Target: DUF1488 domain-containing protein from Rhodopseudomonas.

Target sequence: MTFTSGKFRGYDGDRSVVLFSMMDDYTEVPCAISSDAMDFLDGAKRTPAAQREQQFMRLRASIEQRAEHKFVHAELEGNPAGVILRSIDFR

Starting minibinder: VSIIKRAQELLQFFYQGRTERLRRRRRRAAKAGDKEGVDATTRRFRRLYRAYMFIHNILEHLLRALA

Predicted structure:
Amino acid sequence: MTFTSGKFRGYDGDRSVVLFSMMDDYTEVPCAISSDAMDFLDGAKRTPAAQREQQFMRLRASIEQRAEHKFVHAELEGNPAGVILRSIDFR
Amino acid sequence: VSIIKRAQELLQFFYQGRTERLRRRRRRAAKAGDKEGVDATTRRFRRLYRAYMFIHNILEHLLRALA
């Protein structure tokens, strides 16, 4: 399976999501994870925006594993289609 | 509304329909214990997604160049 790490792209405060990417071979797949989902994984309540990159990097393996699962099951959404992770994806 | 924006909307619509069909087929194969069917539909999904993203990225580039 050639679904691998991509880039950390940033925190979108307006949508309250961290944006990142995964690689399907040479195709970059846009991904996002909600702030609430990361706090759930981390056992945190209200992580400050300034700490979201560090939080993502700490949780990266778990986040990327779930993203791969959604991708191979074709559970994509958005325009362009990509993987969006929410709290429900980890419960 | 530009022709390129319309092309992106059609691409998105076509992709969504094709992906839904593949997802249903994969689900049926999994329920039936058909491992080859699961693998085949997964391979088809990945090919479809790669083509979709390639075309999407070309159209997006054209929109930005003409803006």
């Amino acid at each position: 399976m050639t679904f691998t790490s991509g880039k950390f792209r940033g925190y979108d405060g307006d949508r309250s999501v961290v944006l990142f990417s995964m690689m399907d071979d040479y195709t970059e797949v846009p991904c996002a994870i909600s702030s609430d989902a990361m706090d759930f994984l981390d056992g945190a309540k209200r992580t400050p925006a300034a700490q979201r990159e560090q939080q993502f990097m700490r949780l990266r393996a778990s986040i990327e594993q779930r993203a791969e699962h959604k991708f191979v099951h074709a559970e994509l959404e958005g325009n362009p289609a990509g993987v969006i992770l929410r709290s429900i994806d980890f419960r | 509304v530009s022709i390129i924006k319309r092309a992106q909307e059609l691409l998105q619509f076509f992709y969504q329909g094709r992906t839904e069909r593949l997802r249903r087929r994969r689900r049926r194969a999994a329920k039936a214990g058909d491992k080859e069917g699961v693998d085949a539909t997964t391979r088809r999904f990945r090919r479809l997604y790669r083509a979709y993203m390639f075309i999407h990225n070309i159209l997006e580039h054209l929109l930005r160049a003409l803006a």

All structures and binding effects described here are computed, not measured.

## Round 1: positions 45 and 53

The mutations are Phe45 to Leu and Met53 to Leu, in the binder's second helix: predicted binding improves, and this becomes the working design. The smaller Leu45 keeps the target's Ala74 but releases its Phe71 and Leu76. Leu53 keeps target Thr27 and trades Pro80 for Val29. The binder shifts, and its Arg23 and Arg26 now hydrogen-bond to the target backbone at Leu76 and His73, so the benefit may lie in how the whole binder sits.

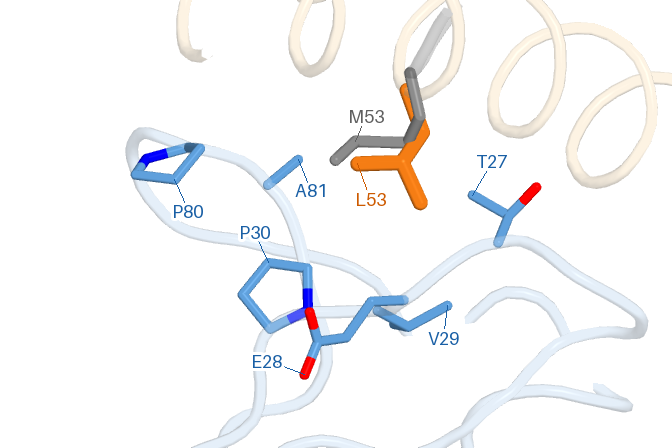
Met53 to Leu, with the old side chain gray, the new one orange, and target residues including Thr27, Val29 and Pro80 blue. Here and below, any dashes link polar atoms that lie close in one sampled model; the text counts only contacts that most of the models share.

## Round 2: positions 46 and 50

When it comes to Arg46 to Val and Arg50 to His, in helix 2, predicted binding gets far worse. Val46 cannot make arginine's hydrogen bond to the target's Val72 backbone. His50 turns a salt bridge with target Asp24 into a hydrogen bond, probably a poorer match for that negative charge.

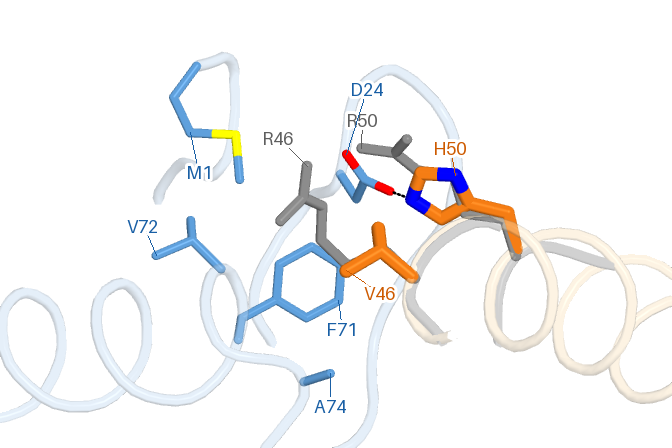
Arg46 to Val and Arg50 to His, with target Asp24, Phe71 and Val72.

## Round 3: positions 15 and 23

If Tyr15 to Phe and Arg23 to Ala are built into helix 1, the target is expected to find the binder a looser partner. Phe15 still rests on target Ala81 and adds Leu76, but Ala23 loses the hydrogen bond to that leucine's backbone. The binder moves, also losing bonds to the target backbone at Val72 and His73, which may outweigh the added packing.

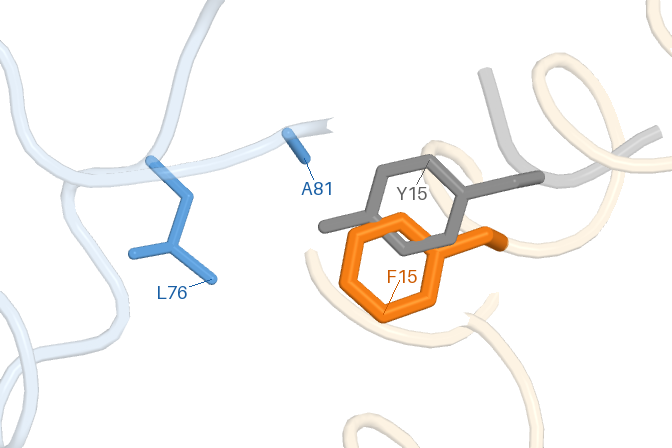
Tyr15 to Phe, with target Leu76 and Ala81.

## Round 4: positions 52 and 57

What Tyr52 to Phe and Asn57 to Tyr produce, in helix 2, is weaker predicted binding. Lacking a hydroxyl, Phe52 lies against target Ala81 without bonding to its backbone. Tyr57 gains packing against target Thr27 and Glu28 and a bond to the latter's backbone, apparently without compensating.

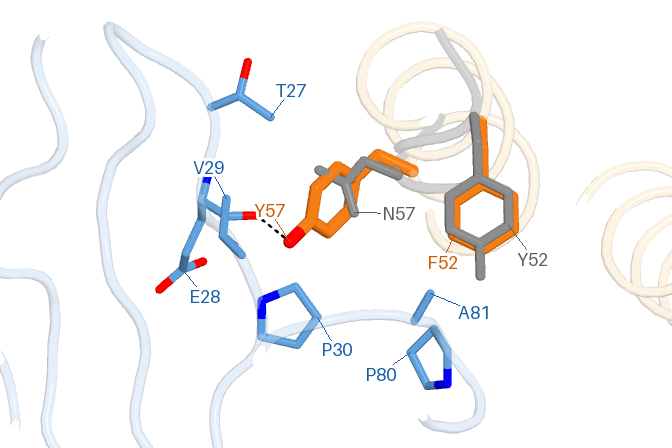
Tyr52 to Phe and Asn57 to Tyr, with target Thr27, Glu28 and Ala81.

## Round 5: positions 42 and 53

With Thr42 to Leu and Leu53 to Tyr applied to helix 2, modelled binding is greatly reduced. Thr42 had rested on target His73, and Leu53 on target Thr27 and Val29. The variant cannot be placed reliably, so crowding of that strand by tyrosine is only a guess.

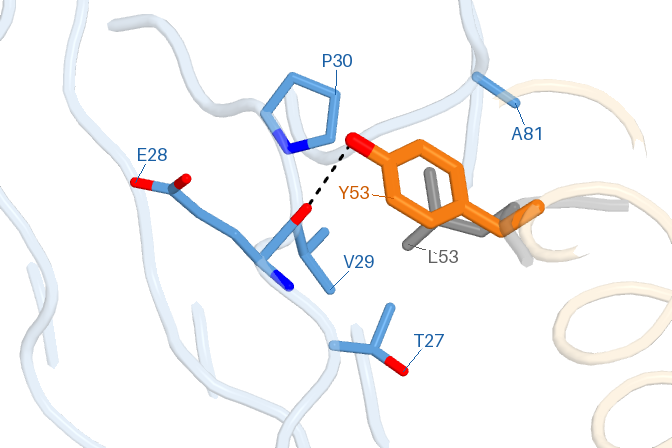
Leu53 to Tyr, with target Thr27, Glu28 and Val29.

## Round 6: positions 26 and 42

Arg26 to Gln in helix 1, with Thr42 to Arg in helix 2, appears detrimental to predicted binding. The shorter Gln26 loses the bond to the target's His73 backbone, and Arg42 only grazes that histidine where threonine sat against it. Both changes seem to loosen the hold on this helix end.

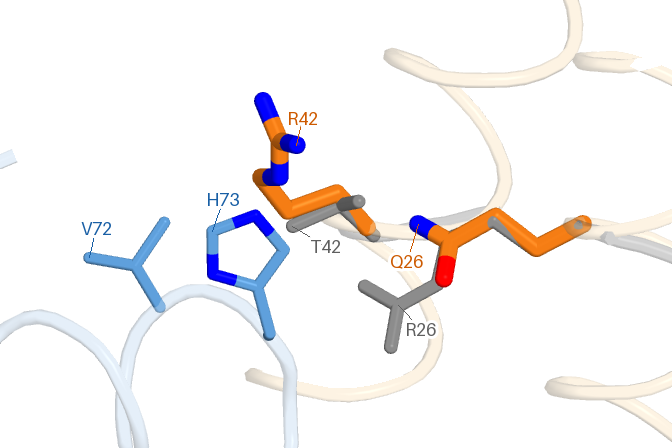
Arg26 to Gln and Thr42 to Arg near target Val72 and His73, with the old binder overlaid on the new pose.

## Round 7: positions 49 and 52

This round tests Tyr49 to Met and Tyr52 to Leu, in helix 2: predicted binding worsens sharply. Both tyrosines had hydrogen-bonded to the target's Ala81 backbone, which neither new side chain can do. Met49 settles against target Ala74 and Leu76, while Leu52 finds no lasting contact, probably leaving the Ala81 loop poorly held.

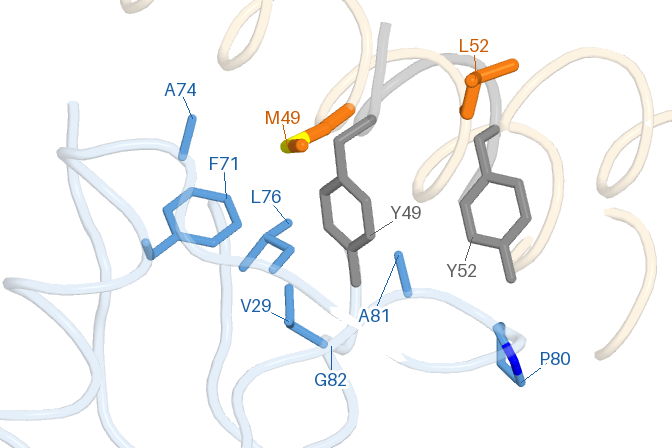
Tyr49 to Met and Tyr52 to Leu, with target Ala74, Leu76 and Ala81.

## Round 8: positions 49 and 57

As for Tyr49 to His and Asn57 to Ser, in helix 2, predicted binding gets much worse. No dependable pose emerges. Tyr49 had touched the target's Val29, Phe71, Leu76 and Ala81, whereas Asn57 was marginal, making histidine in that nonpolar patch the likelier cause.

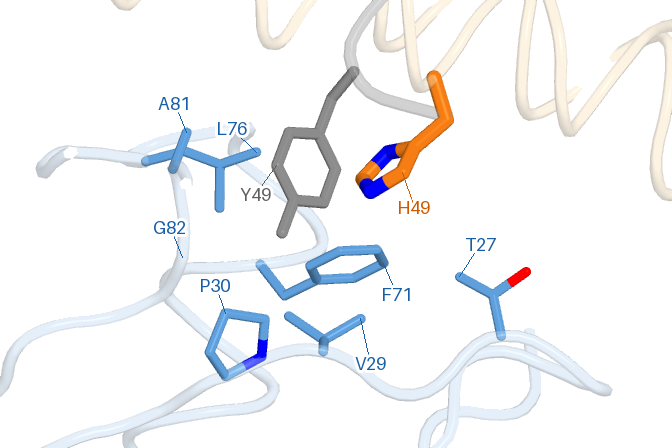
Tyr49 to His, with target Val29, Phe71, Leu76 and Ala81.

## Round 9: positions 11 and 16

If Leu11 to Asn and Gln16 to Lys go into helix 1, the target is predicted to find an essentially unchanged partner. Leu11 was off the interface, Gln16 only brushed target Gly78, and neither replacement engages the target. The mutations are not kept.

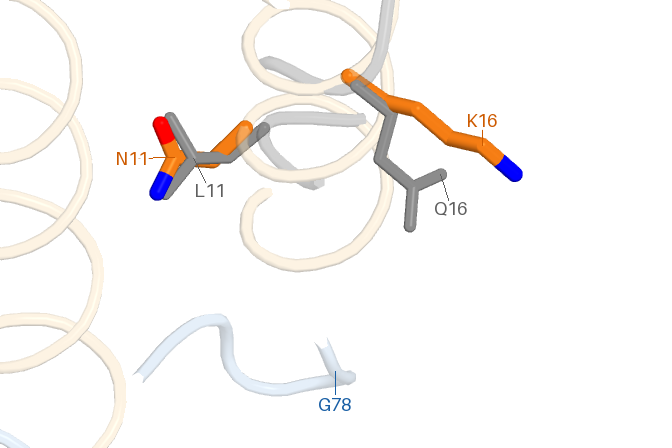
Leu11 to Asn and Gln16 to Lys, with target Gly78.

## Round 10: positions 23 and 52

Arg23 to Leu in helix 1 and Tyr52 to Leu in helix 2 produce far weaker predicted binding. The variant's placement is uncertain, but leucine side chains cannot replace the old hydrogen bonds to the target backbone at Leu76 and Ala81.

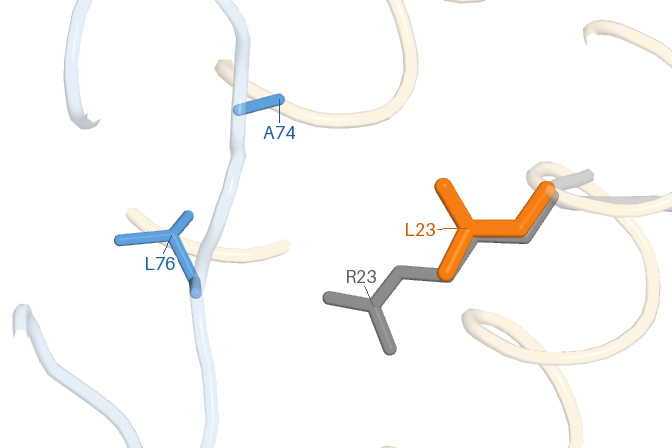
Arg23 to Leu near target Ala74 and Leu76, with the variant overlaid on the earlier design's pose.

## Round 11: positions 26 and 42

With Arg26 to Tyr and Thr42 to Val applied, one in each helix, computed binding is greatly reduced. Tyr26 merely skims target His73, and Val42 loses threonine's contact with it. The binder's Arg46 also loses its bond to target Val72. As in round 6, this helix end seems sensitive.

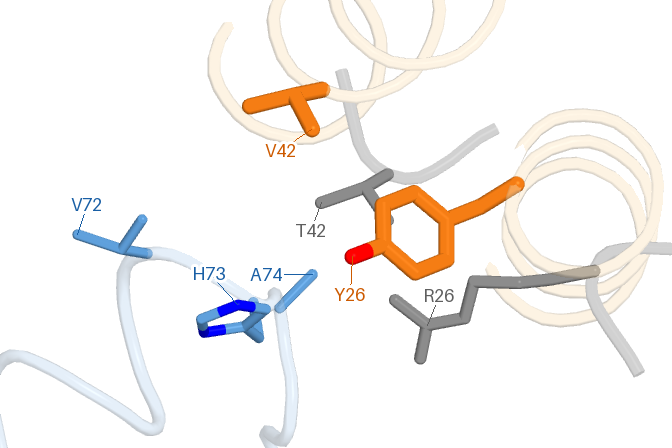
Arg26 to Tyr and Thr42 to Val, with target Val72, His73 and Ala74.

## Round 12: positions 46 and 53

The helix 2 pair Arg46 to Tyr and Leu53 to Phe appears highly detrimental to predicted binding. Rings replace the residues that met target Val72, Thr27 and Val29, and no trustworthy pose results. Together with round 5, this suggests limited room at binder position 53.

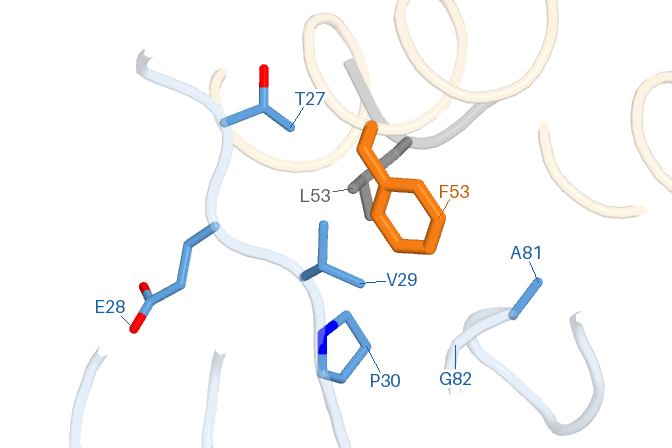
Leu53 to Phe, with target Thr27, Val29 and Ala81.

## Round 13: positions 46 and 49

Here the mutations are Arg46 to Val and Tyr49 to Asn, in helix 2: predicted binding improves, and both join the working design. Val46 exchanges a backbone hydrogen bond for nonpolar packing against target Val72 and Ala74. Asn49 retains only target Leu76 from tyrosine's broad footprint, but the binder's Arg50 and Leu53 now reach target Phe71. Smaller side chains may let the helix settle closer. Val46 fared badly in round 2, but there it accompanied His50 and Tyr49.

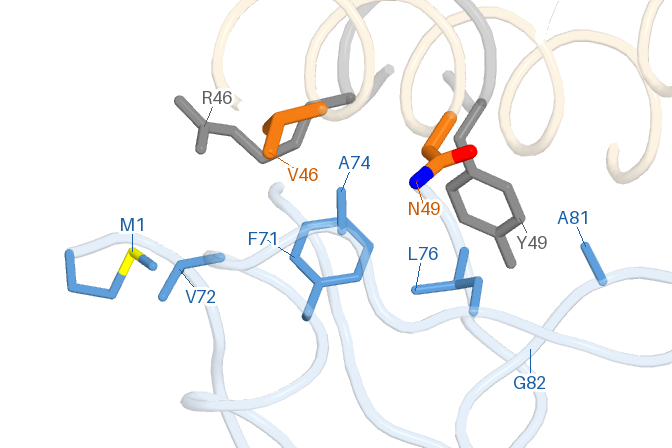
Arg46 to Val and Tyr49 to Asn, with target Phe71, Val72, Ala74 and Leu76.

## Round 14: positions 23 and 45

When it comes to Arg23 to Leu in helix 1 and Leu45 to Met in helix 2, predicted binding stays about where it was, and neither is kept. Met45 covers target Ala74 as leucine did. Leu23 drops the bond to the target's Leu76 backbone, which thus seems dispensable in this working design.

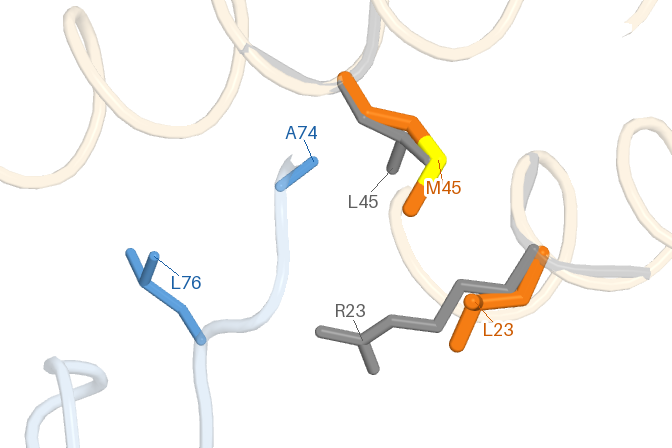
Arg23 to Leu and Leu45 to Met, with target Ala74 and Leu76.

## Round 15: positions 23 and 57

If Arg23 to Met and Asn57 to Met are introduced, one per helix, the target is expected to find much the same partner. Hydrogen bonds to the target backbone at Leu76 and Glu28 disappear. Met57 preserves the packing against target Thr27 and Glu28 that Asn57 makes in the working design, which may suffice. Neither mutation is carried forward.

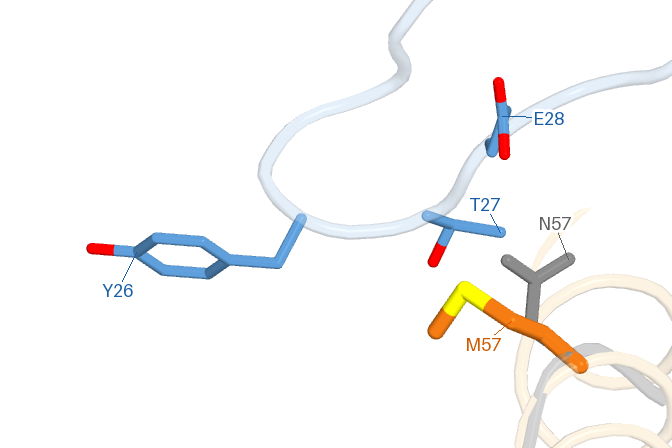
Asn57 to Met, with target Tyr26, Thr27 and Glu28.

## Round 16: positions 26 and 49

What Arg26 to Thr in helix 1 and Asn49 to Tyr in helix 2 produce is weaker modelled binding. Tyr49 regains its old contacts, including the bond to target Ala81, but the binder's Arg50 stops packing against target Asp24 and Phe71. Thr26 loses the bond to target His73, so either mutation could be responsible.

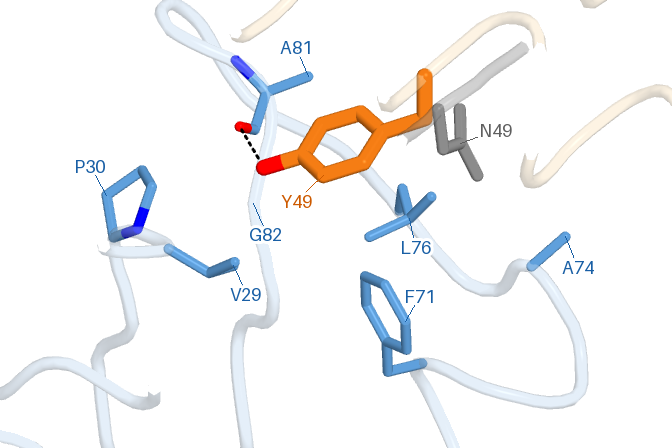
Asn49 to Tyr, with target Val29, Phe71, Leu76 and Ala81.

## Round 17: positions 45 and 63

With Leu45 to Arg and Leu63 to Lys applied to helix 2, predicted binding is greatly reduced. Arg45 keeps target Ala74 and reaches Glu75, but the binder's Arg26 and Thr42 both release target His73. A long, charged side chain may fit poorly here. Binder position 63 makes no lasting target contact either way, though lysine could affect the binder's own fold.

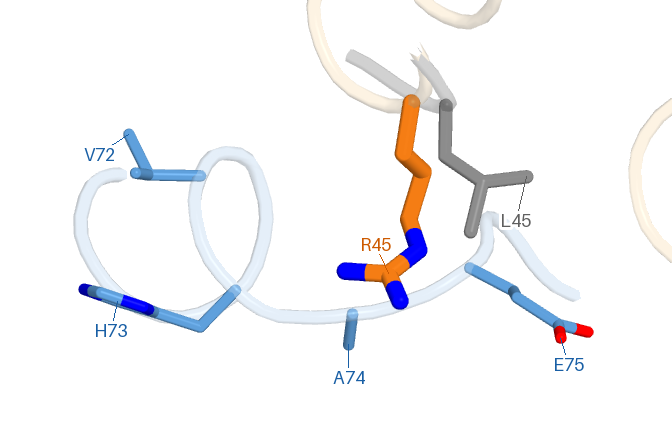
Leu45 to Arg, with target His73, Ala74 and Glu75.

## Round 18: positions 56 and 60

His56 to Tyr and Glu60 to Gln, in helix 2, appear largely inconsequential for predicted binding and are not kept. One ring replaces another against target Pro80, and binder position 60 stays clear of the target.

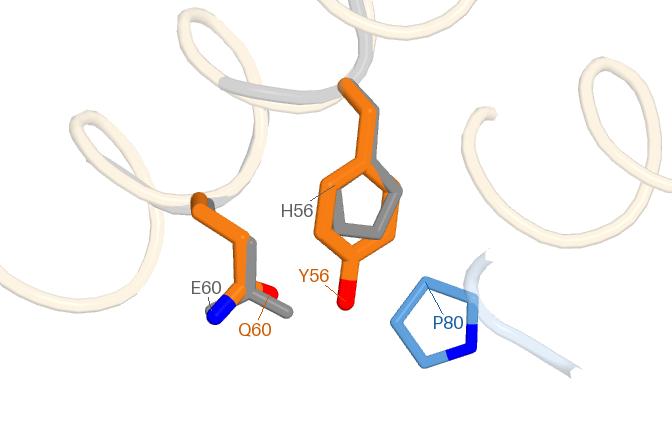
His56 to Tyr and Glu60 to Gln, with target Pro80.

## Round 19: positions 26 and 46

The mutations are Arg26 to Gln in helix 1 and Val46 to Arg in helix 2: predicted binding worsens greatly. Arg46 recovers its bond to the target's Val72 backbone, but Gln26 loses the one to target His73. The binder's Arg50 also leaves target Phe71, suggesting that the closer fit is undone.

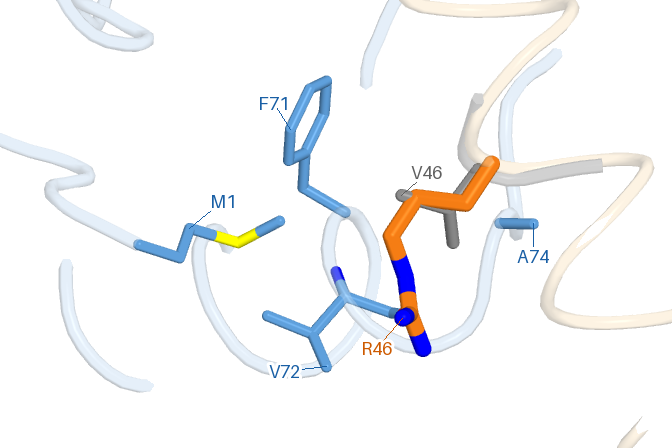
Val46 to Arg, with target Met1, Phe71, Val72 and Ala74.

## The resulting design

The best design is that of round 13, predicted to bind far better than the start, with a confidently modelled interface. It carries Phe45 to Leu, Arg46 to Val, Tyr49 to Asn and Met53 to Leu.

Final sequence: VSIIKRAQELLQFFYQGRTERLRRRRRRAAKAGDKEGVDATTRRLVRLNRAYLFIHNILEHLLRALA

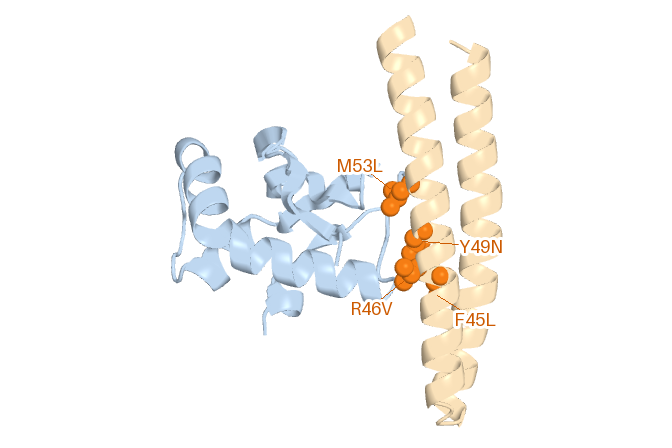
The whole final complex, with the target pale blue, the binder pale orange and side chains that differ from the start as orange spheres.

## What this target wants

Mutations always came in pairs, so preferences at single positions are inferred. On helix 2, the predictions favor modest aliphatic side chains: Leu45 and Val46 against the target's Ala74 and Val72, and Leu53 against its Val29 and Phe71. Asn49 is favored together with Val46, although the variants with Met or His at 49 and Arg at 46 fared badly.

The predictions also favor Arg26 and Thr42 at target His73, Arg50 opposite target Asp24, and Tyr52 with its hydroxyl on the target's Ala81 backbone. In the final design's setting, binder position 23 tolerates Leu or Met, 56 tolerates Tyr and 57 tolerates Met.

They disfavor aromatic rings at binder position 53, arginine at 45, and replacing Arg26, Thr42 or Tyr52. They also argue against choosing a side chain for its own contacts alone, since the best design gives up the well-connected Tyr49 while its neighbors gain packing.